Designing a minibinder for a Bacillaceae transcription activator effector-binding protein

The target is a transcription activator effector-binding protein from Bacillaceae, or possibly one domain of it: MTLKYIKEESRTLIGFHILCSEAAYGKEIASASRVLSKEFPASTCQIGAFIPGPCEKDEDGYWLGVPLEEAGEKRAGMSVLTIPAQTYAVMTHTGSGVDIRRTYETLHSIMDVNGYERIFTSFCMEVYRRWGNQEELVVDLYEPVAAKGDILHD

The starting binder is: MDKNYFFRYEYDDGSEVIFIVTVHEDGSVTVEIEEPPGFKDKEAALKHLEERARRVAKHVGNPEVALRILKEIRELLQ

Modelled complex:
């Protein structure tokens, strides 16, 4: 496992917006990924995005898509999400999907020690580089961060 | 602008049906089947998807959307 701090430019995803119960997301995302792979068989990644904390109504749920530059054009019936430019702490998860939570725990621990805090109101990204087999995922976890003391509080 | 949602239902045999639900700016709804449904128990699917439809209605701020979604799904499932 490696941890990097990366500033990403704004990006746009083309795909599906999933809005379901917490317990259902695993199966919903897997099904959306299969459909997305049929629609974009040449895509090099799939990207999940969600806001873990408070968000606007239209920001709720989970988006799964491909980068706009790989999609080429918006498809009928697909959702579009534009993720703002943001600095992230990044850690790669390799293995079973059920273990991603442990990788997030490691990510959060290291970034805290390194003087960063989570931005709960910004999109997290999950950049899948290998998918389809839930026991053999390769996914980069992008956690939005700021240096401690830089986040304004009301 | 249109909002699009991914709906899924899994039958007891492990097969699934997938709908793409579009809520238009005027509050009308279009639903398309993404995965072929086969001839399956429509009542179980509708009962399961009622909560999904209510979530979308709340999300878009129009309670009538839930009934419109379920009507469209019912017609697609026959």
């Amino acid at each position: 496992m490696t941890l990097k701090y990366i500033k990403e430019e704004s990006r746009t995803l083309i795909g599906f917006h999933i809005l379901c119960s917490e317990a259902a997301y695993g199966k919903e995302i897997a099904s959306a990924s299969r459909v997305l792979s049929k629609e974009f068989p040449a895509s090099t990644c799939q990207i999940g995005a969600f806001i873990p904390g408070p968000c606007e109504k239209d920001e709720d749920g989970y988006w799964l898509g491909v980068p706009l530059e790989e999609a080429g054009e918006k498809r009928a019936g697909m959702s579009v999400l534009t993720i703002p430019a943001q600095t992230y702490a990044v850690m790669t998860h390799t293995g079973s999907g059920v273990d991603i939570r442990r990788t997030y725990e490691t990510l959060h621990s290291i970034m805290d020690v390194n003087g960063y805090e989570r931005i709960f109101t910004s999109f997290c990204m999950e950049v899948y580089r290998r998918w389809g087999n839930q026991e053999e995922l390769v996914v980069d976890l992008y956690e939005p961060v700021a240096a401690k003391g830089d986040i304004l509080h009301d | 602008m249109d909002k699009n949602y991914f709906f899924r239902y899994e039958y007891d045999d492990g097969s699934e049906v997938i709908f793409i639900v579009t809520v238009h700016e005027d509050g009308s709804v279009t639903v398309e089947i993404e995965e072929p449904p086969g001839f399956k128990d429509k009542e179980a699917a509708l009962k399961h998807l009622e909560e999904r439809a209510r979530r979308v209605a709340k999300h878009v701020g129009n309670p009538e959307v839930a009934l419109r979604i379920l009507k469209e799904i019912r017609e697609l499932l026959q």

Every structure and effect below is a computed prediction, and none has been confirmed by experiment.

Variant 1. Problem: After the binder's F7→R mutation, does predicted binding go down? Solution: Yes, it drops sharply, and the starting design stays the best so far. F7, on the first strand, only grazes the target's E28, yet with arginine there no reliable complex emerges. So slight a contact does not explain the loss; perhaps the ring supports the binder's own fold.

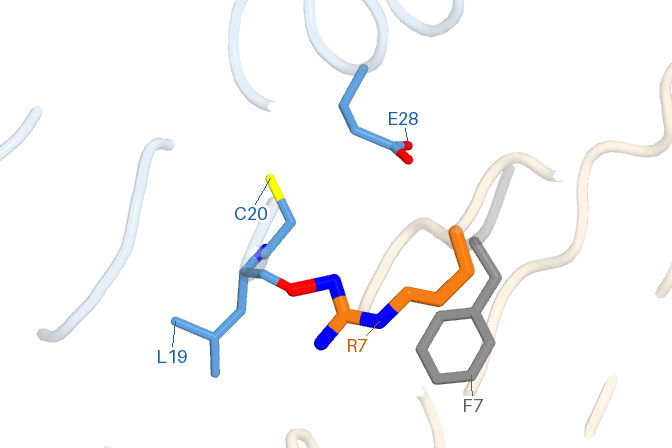
F7→R is shown near the target's L19, C20 and E28, with the old side chain gray, the new one orange and target residues blue. Throughout, dashed lines are the polar contacts of just the one model drawn; the discussion ignores those that don't recur across predictions.

Variant 2. Problem: Would you expect Y5→R, E34→S and R52→Q together to help the binder engage the target? Solution: No, they should hinder it severely, and they are dropped. Y5 lies against the target's H17 and L19, and E34 against its V35. R52, on the binder's first helix, reaches the target's L19 backbone, C20 and E28. The variant has no dependable placement, and no single mutation can be blamed.

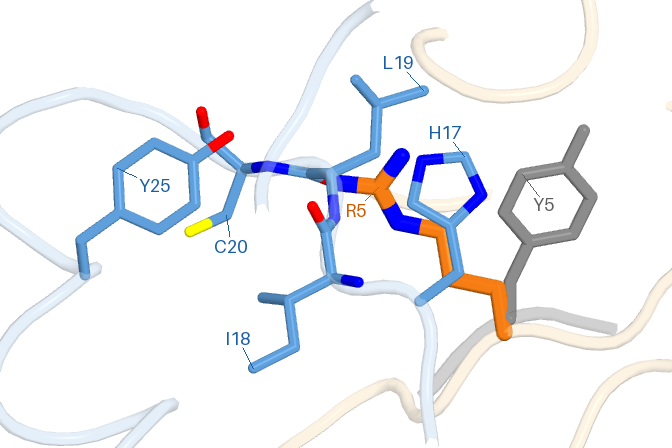
Y5→R is overlaid on the earlier design's pose, near the target's H17, I18, L19 and C20.

Variant 3. Problem: What is the likely effect of R52→K with R55→K? Solution: Likely no real change in binding, so both arginines stay. K52 keeps the hydrogen bond to the target's L19 backbone and the salt bridge to its E28. K55 still rests on L19 and trades packing on C20 for a hydrogen bond to that residue's backbone. Lysine, also long and positive, appears to do much the same job.

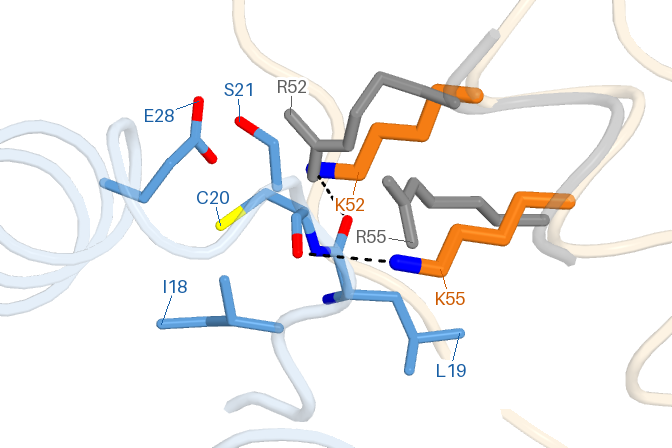
R52→K and R55→K are shown with the target's L19, C20 and E28.

Variant 4. Problem: Does N4→S make this a weaker binder? Solution: Not weaker; it is predicted to be stronger and becomes the best design so far. N4, on the first strand, hydrogen-bonds with the target's M78 and S79. Serine keeps those links, adds one to the target's G77 backbone, and pairs backbone to backbone with its H17. A shorter polar side chain may let the two strands settle together.

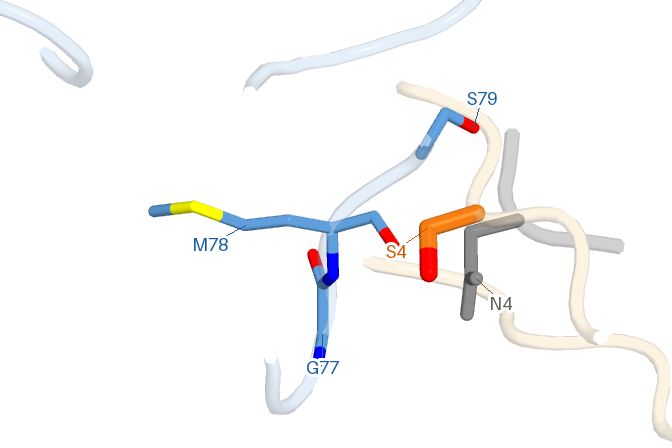
N4→S is shown beside the target's G77, M78 and S79.

Variant 5. Problem: How does a variant with F6→Q, E16→W and R55→Q compare in affinity with the best design so far? Solution: It is predicted to fall far short and is discarded. F6 sits against the target's F16, S31, A32 and V35, between a strand and a helix. E16 bonds to the target's S31 and R34, while R55 leans on its L19 and C20. No convincing complex forms after the mutations, and their separate costs are unknown.

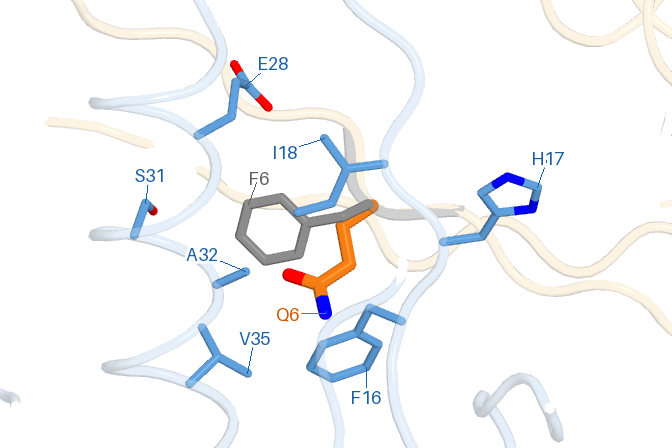
F6→Q is overlaid on the earlier design's pose, among the target's F16, S31, A32 and V35.

Variant 6. Problem: Would a variant with E10→F, E34→K and R55→K outcompete the best design so far? Solution: No, it is predicted to lose, and it is set aside. F10 gives up a salt bridge to the target's K27 and hardly reaches the surface, while K55 loses a hydrogen bond to the target's C20 backbone. K34 turns a like-charge encounter with the target's E39 into a salt bridge but stops packing on V35. The losses seem to outweigh that new pairing.

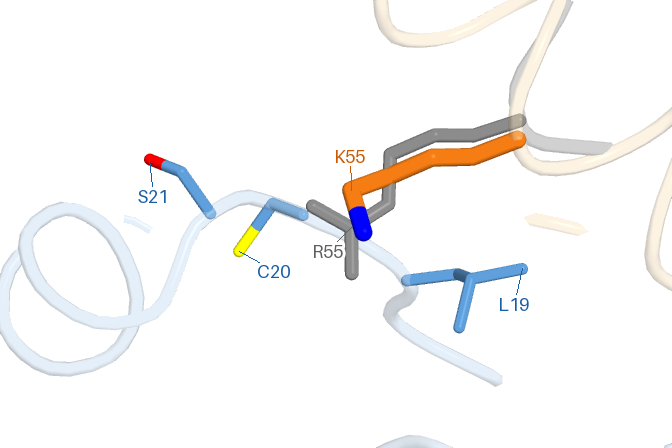
R55→K is shown with the target's L19, C20 and S21.

Variant 7. Problem: After F6→L and R8→S, does predicted binding go down? Solution: No, it stays about level, and neither is kept. L6 touches the same four target residues as F6, suggesting that leucine can fill this largely nonpolar site. S8 replaces packing and a salt bridge to the target's E28 with hydrogen bonds to its K27 and E28.

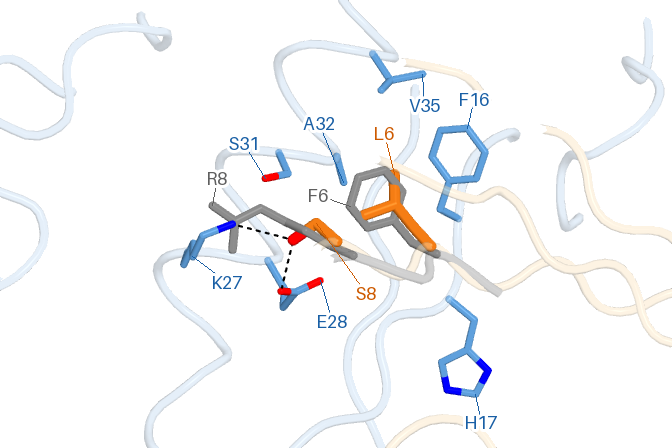
F6→L and R8→S are shown with the target's F16, K27, E28, S31, A32 and V35.

Variant 8. Problem: Would you expect F6→R with E16→L to help engagement? Solution: No, the pair should hinder it greatly and is rejected. No trustworthy bound arrangement is found. Arginine would bring a charge to the target's nonpolar F16, A32 and V35, and leucine cannot make E16's bonds to its S31 and R34. Either or both could be responsible.

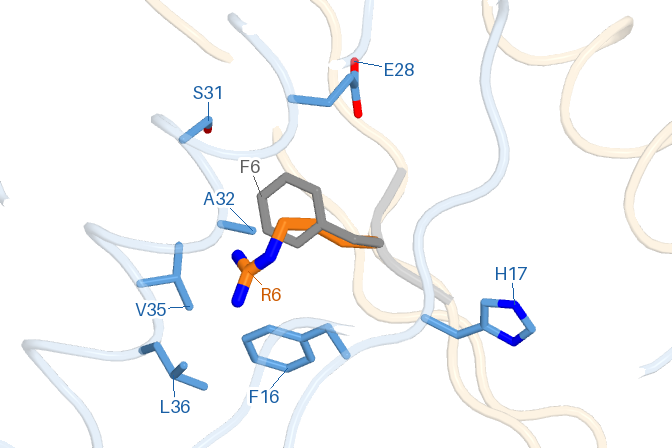
F6→R is overlaid on the earlier design's pose, near the target's F16, S31, A32 and V35.

Variant 9. Problem: What is the likely effect of H59→N with K71→A? Solution: Likely a gain in binding, and both are carried forward. H59, on the first helix, touches the target's H17, L19, K57, D58 and D60. The smaller asparagine keeps only L19 and a hydrogen bond to the K57 backbone. Position 71, on the second helix, has no lasting target contact before or after. Elsewhere the binder's K3 gains a salt bridge to the target's D58, but the contacts do not clearly explain the improvement.

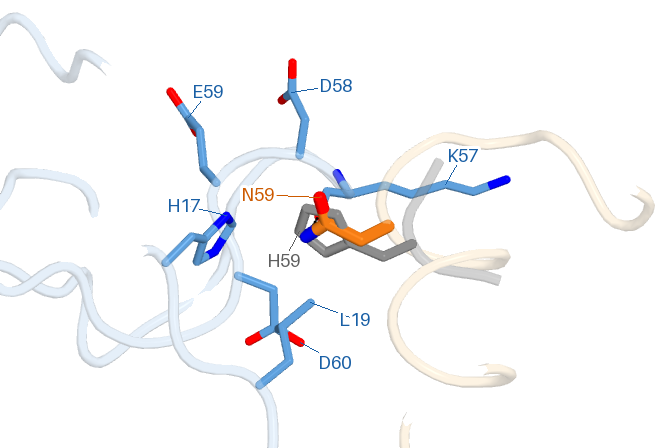
H59→N is shown with the target's H17, L19, K57, D58 and D60.

Variant 10. Problem: Does T22→Q make this a weaker binder? Solution: Not weaker, just about equivalent in the prediction, so T22 stays. On the second strand, threonine only brushes the target's G77, whereas the longer glutamine hydrogen-bonds to its backbone. The binder's S4 and I20 stop packing on G77 and its K3 loses the salt bridge, which may cancel the benefit.

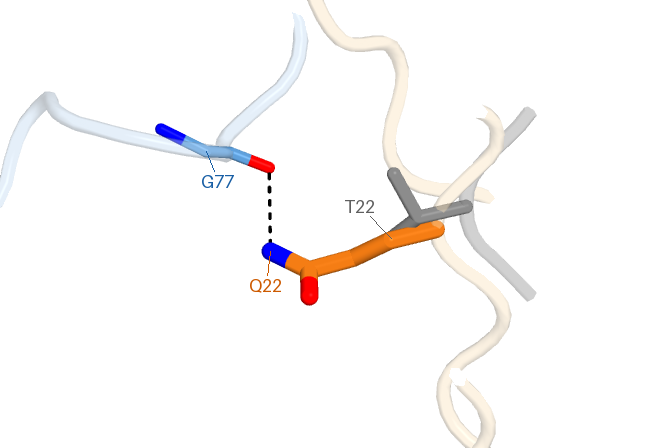
T22→Q is shown beside the target's G77.

Variant 11. Problem: How does S4→A with F6→I compare in affinity with the best design so far? Solution: It is predicted to fall short and is not kept. Alanine lacks the hydroxyl that bonds to the backbone of the target's G77 and M78. Isoleucine, branched close to the backbone, keeps the target's F16 and A32 but misses S31 and V35. Strand pairing with the target's H17 survives, so the side-chain losses probably matter, in unknown proportions.

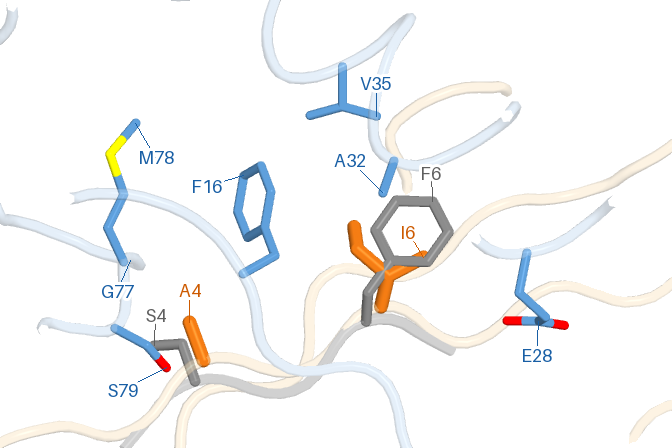
F6→I and S4→A are shown with the target's F16, A32, V35, G77, M78 and S79.

Variant 12. Problem: Would the E16→K variant outcompete the best design so far? Solution: No, it is expected to lose, so E16 stays. This second-strand glutamate hydrogen-bonds to the target's S31 and forms a salt bridge with its R34. Lysine loses both and puts a positive charge beside R34. As the only mutation here, it suggests that this spot prefers an acid.

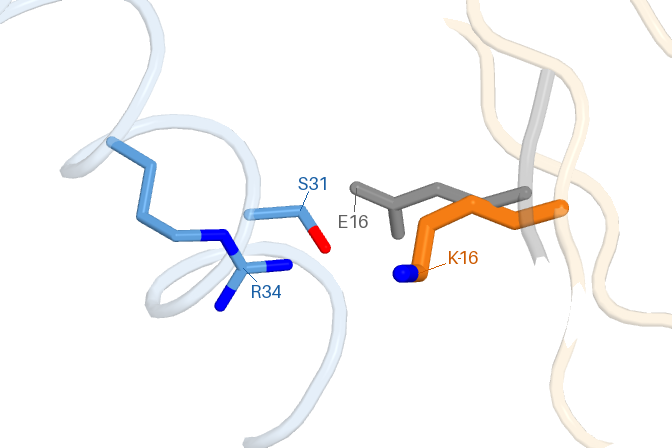
E16→K is shown with the target's S31 and R34.

Variant 13. Problem: After K3→E, I20→L and R52→Q, does predicted binding go down? Solution: No, it goes up, and all three join the best design so far. E3 exchanges a salt bridge to the target's D58 for packing and a hydrogen bond with its H17. L20 touches the target's F16 and G77 just as isoleucine does. Q52 barely reaches the target, so R52's contacts appear dispensable here. The H17 contact is a plausible source of the gain, though this variant cannot isolate it.

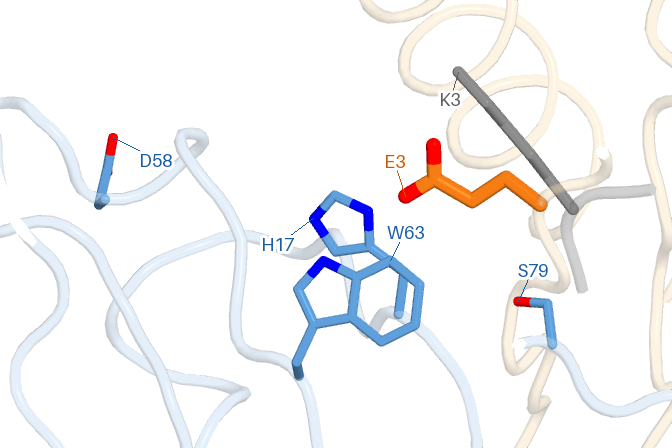
K3→E is shown with the target's H17, D58, W63 and S79.

Variant 14. Problem: Would you expect F6→A with E32→D to help engagement? Solution: No, they should hinder it, and both are dropped. A6 still pairs with the target's H17 backbone and touches F16, but falls short of S31, A32 and V35. On the third strand, the shorter D32 loses E32's contact with the target's A76. An underfilled site at position 6 is a reasonable suspect, though both mutations remove packing.

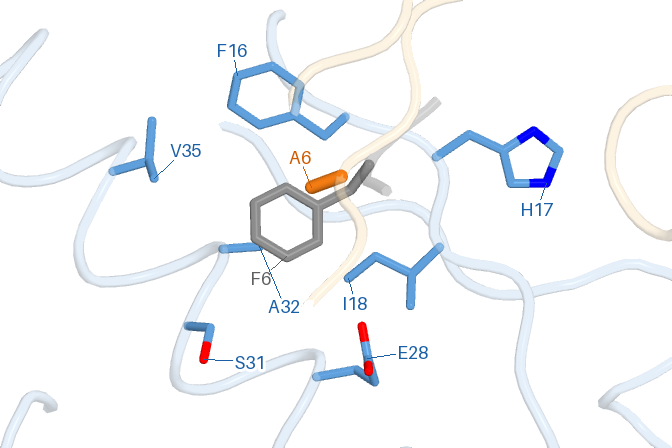
F6→A is shown among the target's F16, H17, S31, A32 and V35.

Variant 15. Problem: What is the likely effect of E3→R? Solution: Likely a loss in binding, so E3 stays. Arginine forms a salt bridge with the target's D58, as lysine can, but gives up the hydrogen bond and packing with its H17. Bonds gained elsewhere do not make up the difference. This lone mutation supports the idea that H17 is the more useful partner for position 3.

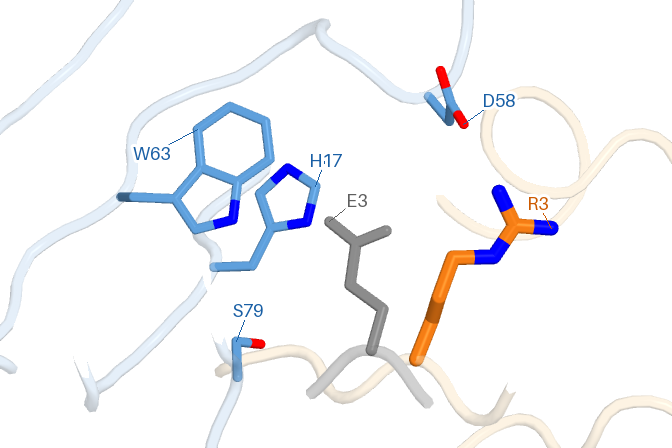
E3→R is shown with the target's H17, D58, W63 and S79.

Variant 16. Problem: Does K58→R make this a weaker binder? Solution: Not weaker, just about equivalent in the prediction, and K58 stays. Neither side chain at this first-helix position keeps in contact with the target, so little change makes sense.

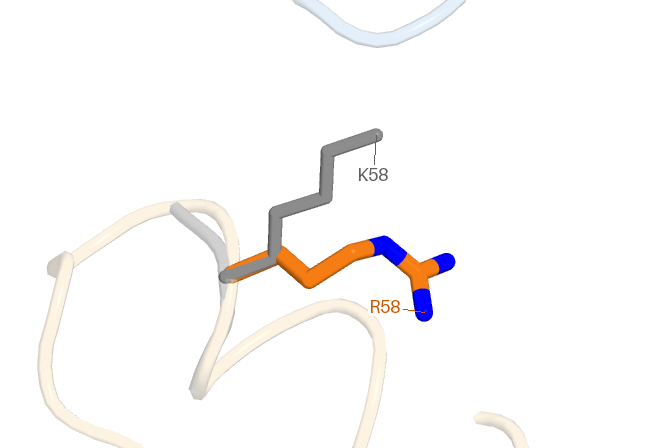
K58→R is shown with no target residue near enough to be drawn.

The best design overall is variant 13, which carries K3→E, N4→S, I20→L, R52→Q, H59→N and K71→A. It is predicted to bind far better than the starting design, with a confidently modelled interface.

Its sequence is: MDESYFFRYEYDDGSEVIFLVTVHEDGSVTVEIEEPPGFKDKEAALKHLEEQARRVAKNVGNPEVALRILAEIRELLQ

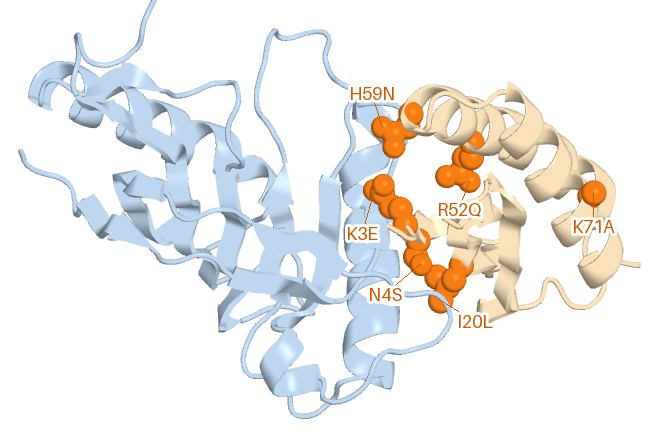
The whole final complex is shown with the target pale blue, the binder pale orange and side chains that differ from the start as orange spheres.

The predictions favor a binder whose first strand pairs with the target's H17 backbone through positions 4 and 6. They favor glutamate at 3 to meet the H17 side chain, and serine at 4 to bond with the target's G77–M78 loop. Position 6 appears to need a large nonpolar side chain, phenylalanine or leucine, spanning the target's F16, S31, A32 and V35. Around this center, the binder's Y5, R55 and N59 cover the target's L19, and its L20 lies on F16 and G77.

Along the target's helix, the predictions favor an acid at binder position 16 facing R34. The binder's E10 and R8 also pair with the target's K27 and E28, though neither is tested alone. They disfavor lysine at 16, arginine at 3 and especially arginine at 7, despite that position's slight contact. Every variant with a small, polar, charged or beta-branched residue at 6 also fares worse, always alongside other mutations. An added hydrogen bond or salt bridge does not by itself promise better predicted binding.